# Redesigning a minibinder against the ECs1072 family phage-associated protein

The target is the ECs1072 family phage-associated protein from Escherichia.

Target sequence: MSGNIYTLYKSHCENVGKYRGIEISGVVSSVEISKVESRATLLTLLDLVLHEHRKKFGTPYNQLNGKKALVHLILMKHHWMPKQINEMKFDELLLSIQDELTLDKISVTARLSRLEITNSSL

Starting binder sequence: SAAARLRRLIRDIIEAMPDPGDDPREIEELVSEAARRLLGVESEVEKLQIVLRIFDRYARRKAARQ

Predicted structure:
């Protein structure tokens, strides 16, 4: 799938809104819209971080597709066992890599082709 | 630098638009606005959100002129 960071973000806005039962075309409070946008931004940043991780550490035999990139990042950072990582809630996983969620090392010239979109329910 | 990364991010988003008629002055205005709003912001998620909101407003304004 090709696109850019903005189209990825809009996709997350739609998915998060659906998951939370928020109708964008209806009467919705500015607080609820802001919460959807904040979550979508976080998921966008995560997708970019995981994309860079796949580029750096992926191999022809293990491209770190799907959740494997996140598990591998946590494994390299914390040296926890994969079973422990797979039992953690998604928000706990995000907390464990909070310092990795940064724009400093993300290539902004990367085309978004084949970018994987993280499911907010992971 | 942070300013250079921000300029590249804005340019990448604009280049992906269906109608990329880019005025360099408008790009500089977007970067200047982003720089002002990013002052004192420590959260990387919030930084990205600010940039995305500025661009969303630009995209809506440009569409309205059509």

Every structure and binding outcome here comes from computation, not from experiment.

Step 1. The first swap is E44→D in binder helix 3, where the glutamate rests against target L101 and T102, hydrogen-bonds to T102 and the L103 backbone, and lies near the like-charged D104. Predicted binding is better than that of the starting design, so this variant becomes the parent sequence. The aspartate keeps both hydrogen bonds and packs against T102 and L103, still close to D104. The shorter side chain may fit this target loop more neatly, at least in this background.

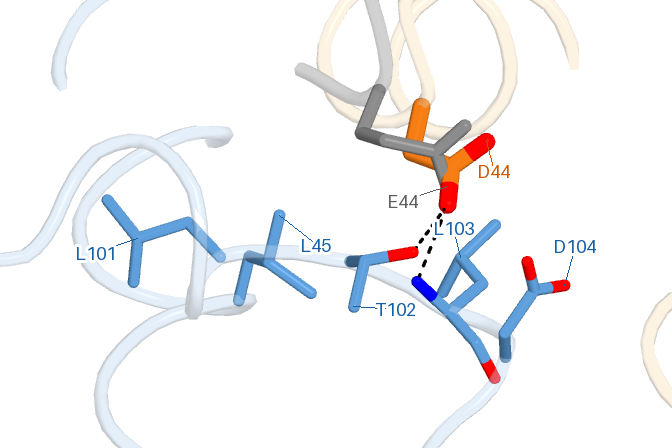
E44→D beside target L101, T102, L103 and D104, with the old side chain gray, the new one orange and target residues blue. Only one of the repeated predictions is pictured each time, with dashes for its possible hydrogen bonds; the text counts only contacts that most of the models share.

Step 2. L52→A trims a helix 3 leucine that lies against the rings of target Y6 and Y9. The variant is predicted to engage the target far less strongly than the parent sequence does, and is dropped. No reliable bound arrangement emerges. A lone methyl group probably cannot cover the aromatic surface that leucine buries.

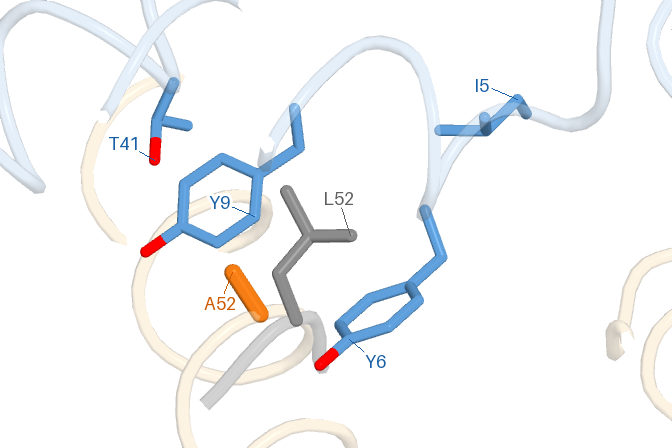
L52→A laid onto the earlier design's pose, with target I5, Y6, Y9 and T41.

Step 3. One helical turn earlier, L48→P replaces a binder leucine that contacts target T41 and L45. Modelled engagement wanes sharply, and the leucine stays. The variant cannot be placed on the target with confidence. Proline lacks the backbone amide hydrogen that a helix relies on, so it likely distorts helix 3 as well as removing hydrophobic contact.

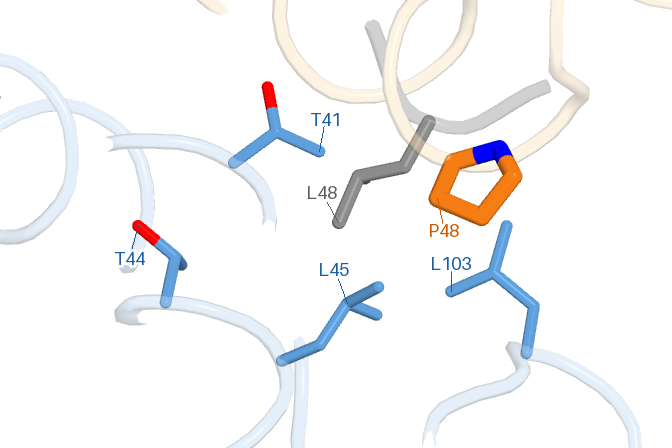
L48→P with target T41, T44, L45 and L103.

Step 4. L9→Q puts a polar amide in binder helix 1, where leucine touches target L103. The swap is expected to boost affinity and joins the parent sequence. Glutamine still meets L103, which now also contacts binder I13 and L48, while I13 loses its packing against target I5. The gain may come from the binder settling differently around L103.

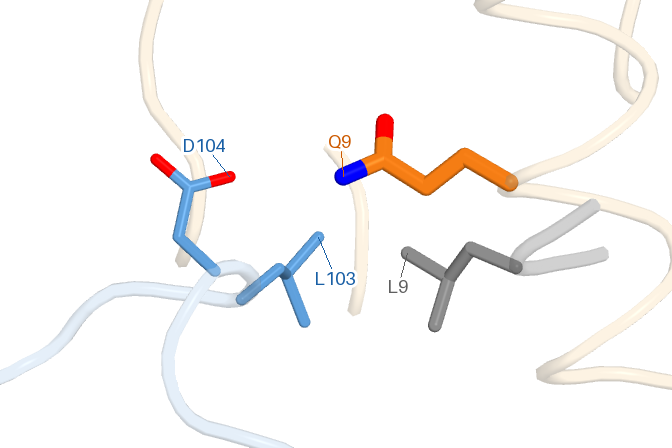
L9→Q near target L103 and D104, with the old binder laid onto the new pose.

Step 5. P18→A changes a binder loop residue that has no lasting contact with the target. Computed binding is better than that of the parent sequence, and the swap is carried forward. Alanine makes no stable contact either, so contacts do not explain the gain. One possibility is that the loop relaxes without the rigid proline ring.

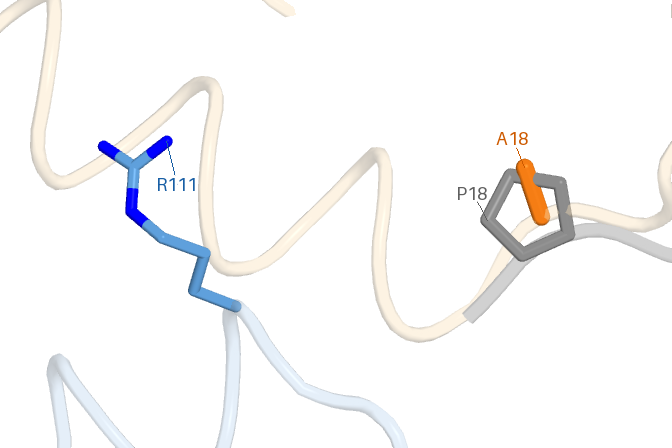
P18→A with target R111.

Step 6. In binder helix 1, I13→M replaces a residue that only grazes target I5, L103 and A110. The variant is predicted to engage the target about as strongly as the parent sequence, which stays unchanged. Methionine brushes I5 and L103, and binder Q49 loses its packing against target S38. Exchanging one marginal hydrophobic contact for another seems to matter little.

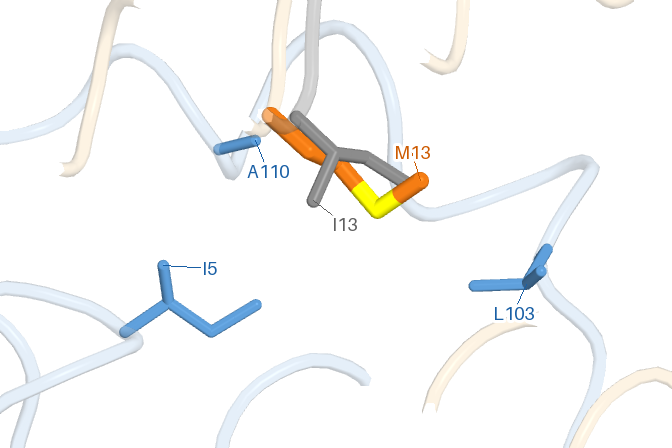
I13→M with target I5, L103 and A110.

Step 7. D44→E restores the original helix 3 glutamate where aspartate now sits against target T102 and L103 and hydrogen-bonds to the L103 backbone. Modelled engagement persists essentially unchanged, so D44 stays. Glutamate keeps the backbone bond and adds one to T102, while binder V45 picks up target L42. The advantage of aspartate in step 1 apparently depends on the rest of the sequence.

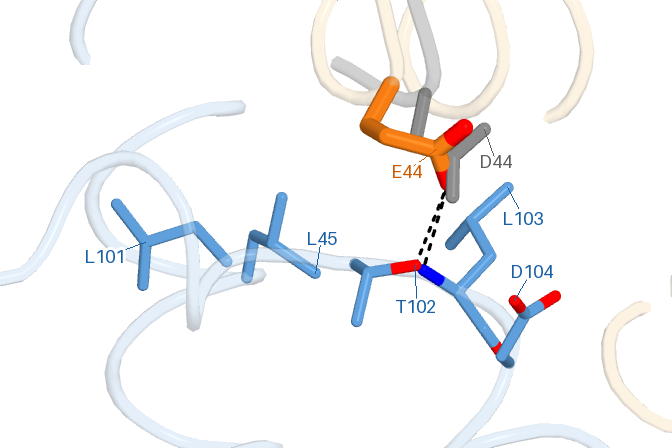
D44→E with target L101, T102, L103 and D104.

Step 8. I13→F introduces an aromatic ring where the binder's isoleucine skims target I5, L103 and A110. The swap is not expected to alter affinity appreciably and is left out. Phenylalanine packs against target I5, L48, L103 and I106, and binder A16 reaches target R111, but the binder's own L48 loses target L103. The new packing may merely offset what is displaced.

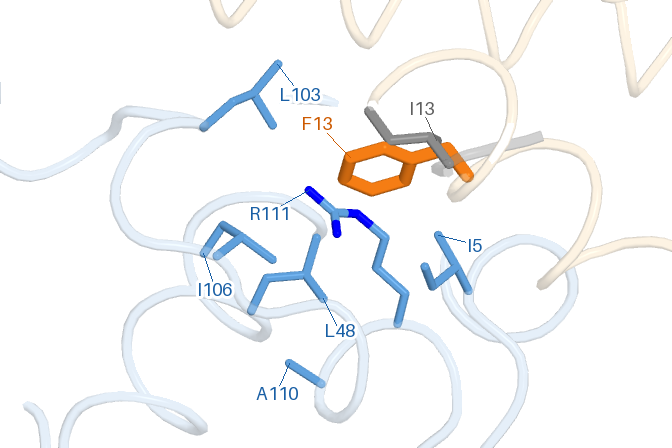
I13→F among target I5, L48, L103, I106, A110 and R111.

Step 9. D12→E lengthens a helix 1 acid that forms a salt bridge with target R111. Predicted binding is on par with that of the parent sequence, which keeps D12. Glutamate gives up the bridge and leans on target V108. Either the bridge is worth little, as is common for exposed charge pairs, or the new contact makes up for it.

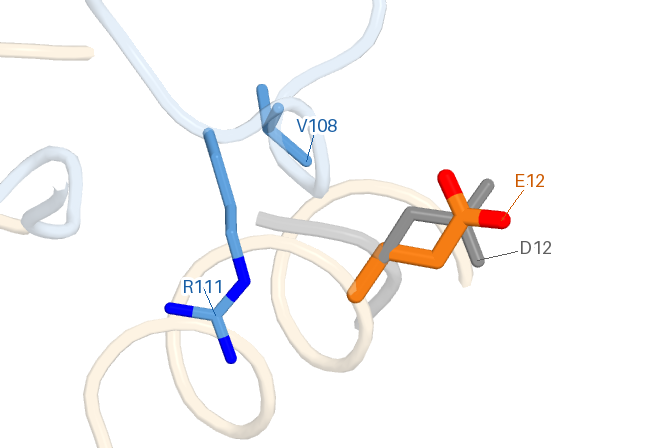
D12→E with target V108 and R111.

Step 10. L48→Y enlarges the helix 3 leucine nestled among target T41, L45 and L103. The variant is predicted to engage the target much less strongly than the parent sequence does, and is discarded. Tyrosine retains T41 and L45 but trades L103 for I106. Binder R5 gains a salt bridge to target D104, and binder Q9 and I13 meet target S107. The bulky, polar-tipped ring probably shifts the binder out of a snug fit.

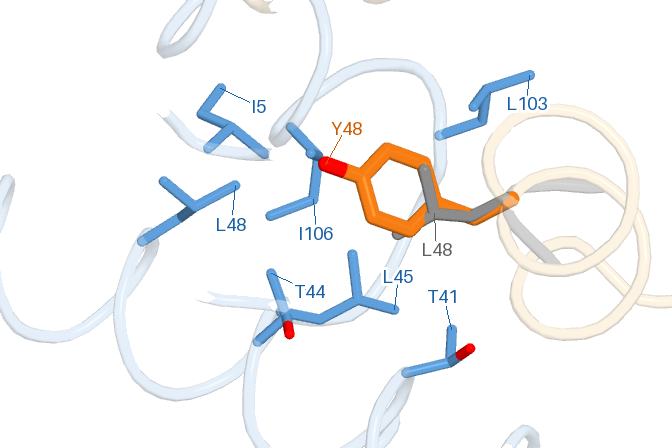
Binder L48→Y among target T41, L45, L103 and I106.

Step 11. D56→E extends a helix 3 aspartate that packs against and hydrogen-bonds to target Y6, forms a salt bridge with K10 and sits near the acidic E37. Computed engagement holds about level, and D56 is retained. Glutamate loses the hydrogen bond but keeps the other relationships. Elsewhere, binder D44 gains a hydrogen bond to target T102, and binder Q49 stops packing against target S38. Either acid seems able to pair with K10 while lying against Y6.

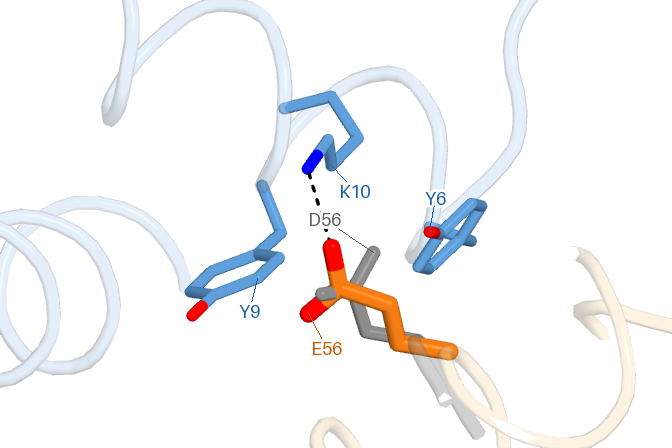
D56→E with target Y6, Y9 and K10.

Step 12. At the end of binder helix 1, M17→L replaces a methionine that rests on target I5 and Y6 and makes a backbone hydrogen bond to N4. The swap is expected to reduce affinity greatly and is not kept. Leucine still touches I5 and Y6, but the bond to N4 disappears. Its shorter, branched side chain may be unable to lie as the flexible methionine does, nudging the backbone out of place.

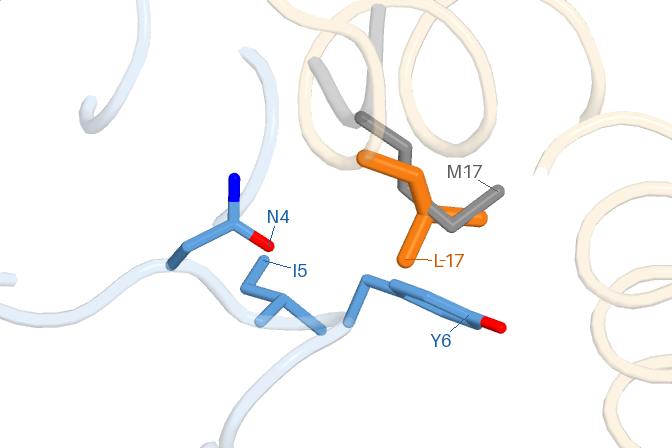
M17→L with target N4, I5 and Y6.

Step 13. I13→A removes most of the helix 1 side chain that lightly touches target I5, L103 and A110. Predicted binding is comparable to that of the parent sequence, which keeps I13. Alanine has no persistent target contact, and binder Q9 loses its packing against target L103. With methionine, phenylalanine and alanine all tolerated, this position appears to contribute little.

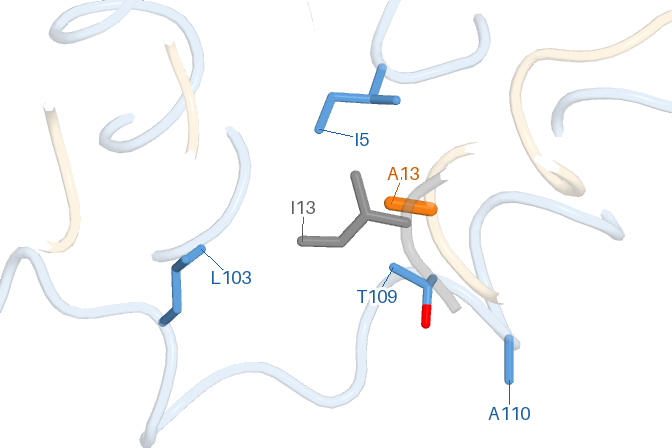
I13→A with target I5, L103, T109 and A110.

Step 14. M17→Q places an unbranched polar residue where the binder's methionine covers target I5 and Y6 and bonds through its backbone to N4. The variant is predicted to engage the target less strongly than the parent sequence does, so M17 stays. Glutamine packs against target G3, I5 and Y6 and hydrogen-bonds to the backbone of each, while binder V45 gains target L42. These bonds may not repay the cost of stripping water from an amide, though a methionine-like shape could explain why the loss is smaller than with leucine.

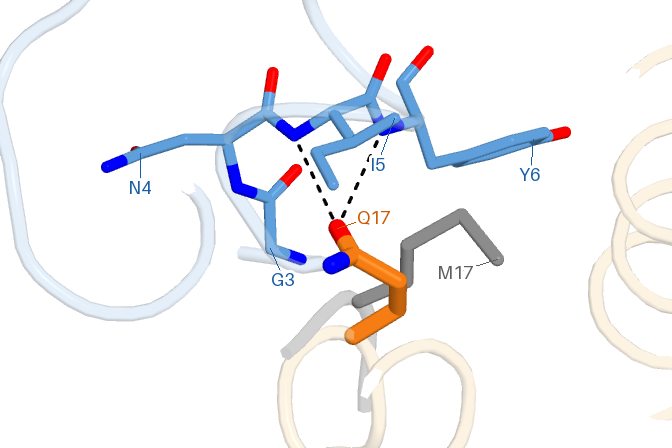
M17→Q with target G3, N4, I5 and Y6.

Step 15. L52→R brings a charge to the helix 3 site where leucine now contacts target Y9 and T41. Modelled engagement falls steeply, and the swap is rejected. Arginine lies against Y9 and E37, forming a hydrogen bond with the first and a salt bridge with the second. Helix 1 gains contacts with target D104 and S107, but binder K47, L48 and Q49 lose their packing against target L103, T41 and S38, respectively. As with alanine, the likely cause is lost hydrophobic fit along helix 3.

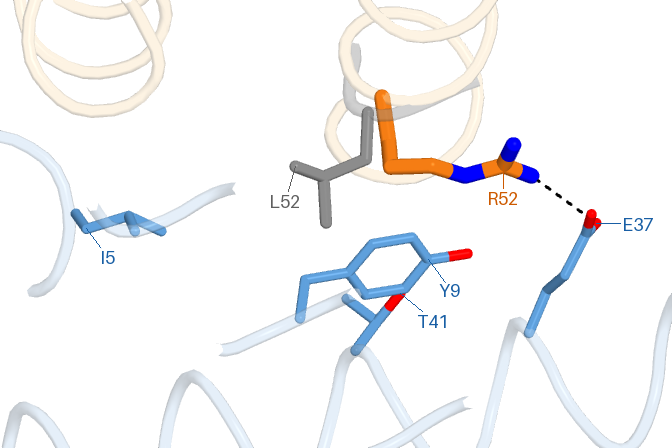
L52→R with target I5, Y9, E37 and T41.

Step 16. L38→A shrinks a residue in binder helix 2 that makes no sustained contact with the target. The swap is expected to raise affinity and enters the parent sequence. Alanine is also away from the interface, yet binder R5 gains a salt bridge to target D104, binder V45 meets target L42, and binder L48 loses target L103. The effect is presumably indirect, perhaps a change in how the binder's helices sit together.

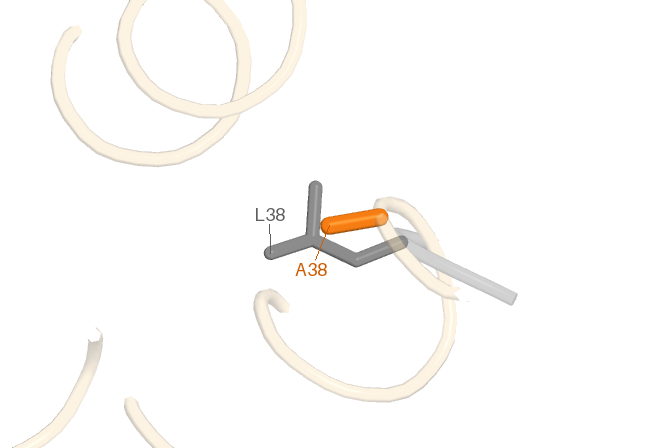
L38→A, with no target residue near enough to be drawn.

Step 17. E15→F exchanges a helix 1 acid with no regular target partner for an aromatic residue. Computed binding is on par with that of the parent sequence, so E15 remains. Phenylalanine finds no partner either, and binder D56 comes near the like-charged target E37. Added hydrophobic bulk probably offers nothing without a surface to bury against.

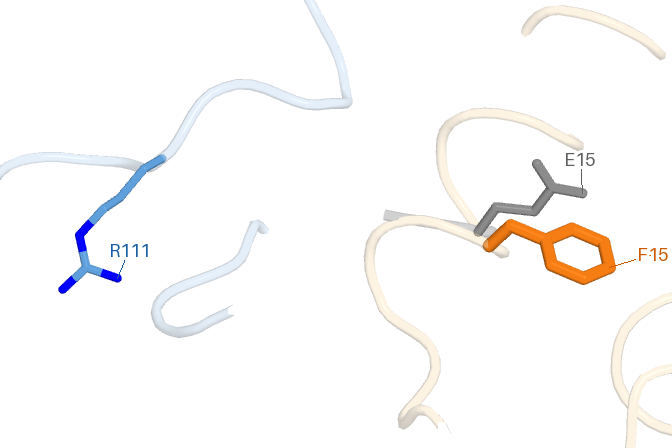
E15→F with target R111.

Step 18. L6→G deletes a helix 1 side chain that just reaches target L103. The variant is predicted to engage the target about as strongly as the parent sequence does, and is not adopted. Glycine makes no lasting contact, and the bridge from binder R5 to target D104 is lost. Binder I13 now meets L103, while binder D44 hydrogen-bonds to target T102 and approaches the like-charged D104. These changes may be minor or may cancel.

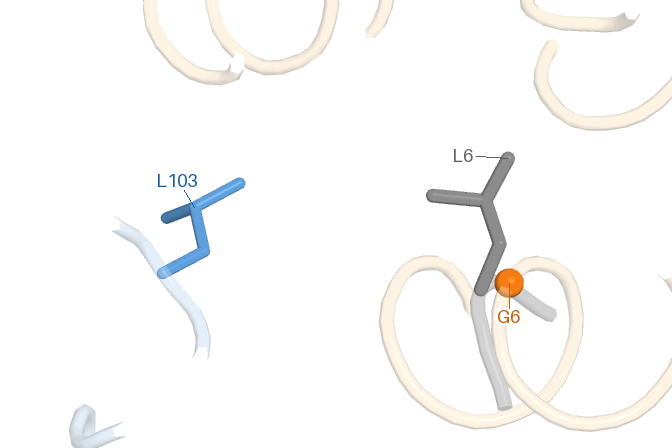
L6→G with target L103.

Step 19. R5→K alters the helix 1 residue that forms a salt bridge with target D104. Modelled engagement is essentially unchanged, and R5 stays. Lysine makes the same bridge, suggesting that the particular shape of arginine is not needed here.

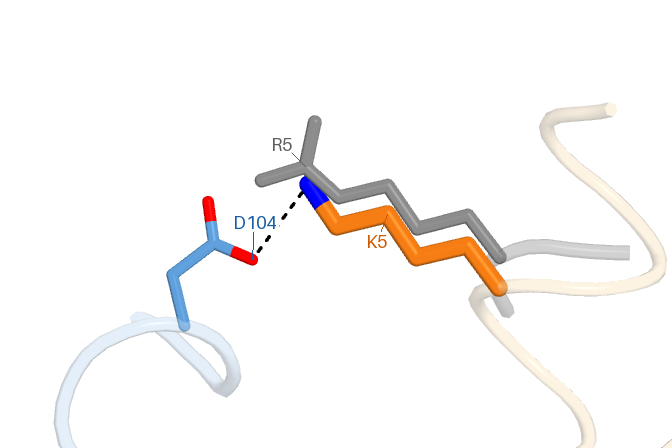
R5→K with target D104.

The best design overall carries L9→Q/P18→A/L38→A/E44→D and is predicted to bind far better than the starting design.

Final binder sequence: SAAARLRRQIRDIIEAMADPGDDPREIEELVSEAARRALGVESDVEKLQIVLRIFDRYARRKAARQ

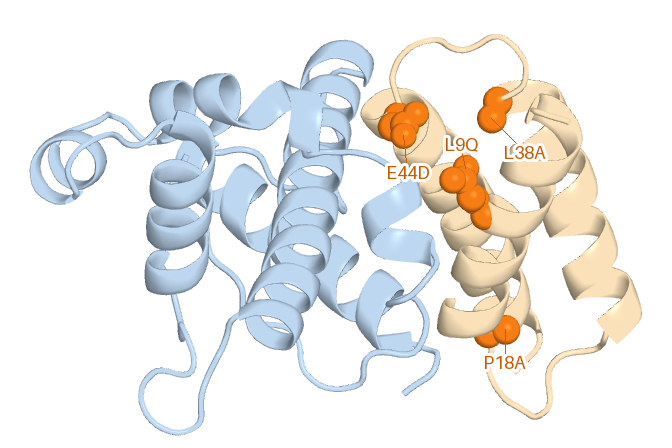
The whole final complex, with the target pale blue, the binder pale orange and the side chains changed by L9→Q/P18→A/L38→A/E44→D as orange spheres.

Against this target, the predictions favor a closely fitted hydrophobic core: binder L48 against target T41 and L45, binder L52 against target Y9 and T41, and the flexible, nonpolar binder M17 against target I5 and Y6. Binder V45, K47, Q49, F55 and A59 extend the modelled interface, though their preferences are untested.

Around that core, the predictions accept either acid at binder position 44, facing the target's T102 and L103, and at position 56, facing its Y6 and K10. They prefer glutamine to leucine at binder position 9, which hydrogen-bonds to target D104 in the final model, and allow arginine or lysine at position 5. They also favor alanine at binder positions 18 and 38, neither of which holds a target contact, while positions 6, 12, 13 and 15 tolerate the swaps tried.

The changes to avoid are those that disturb the core: proline or tyrosine at binder position 48, alanine or arginine at 52, and leucine or glutamine at 17. Several of these add hydrogen bonds or salt bridges, yet all of them weaken predicted binding.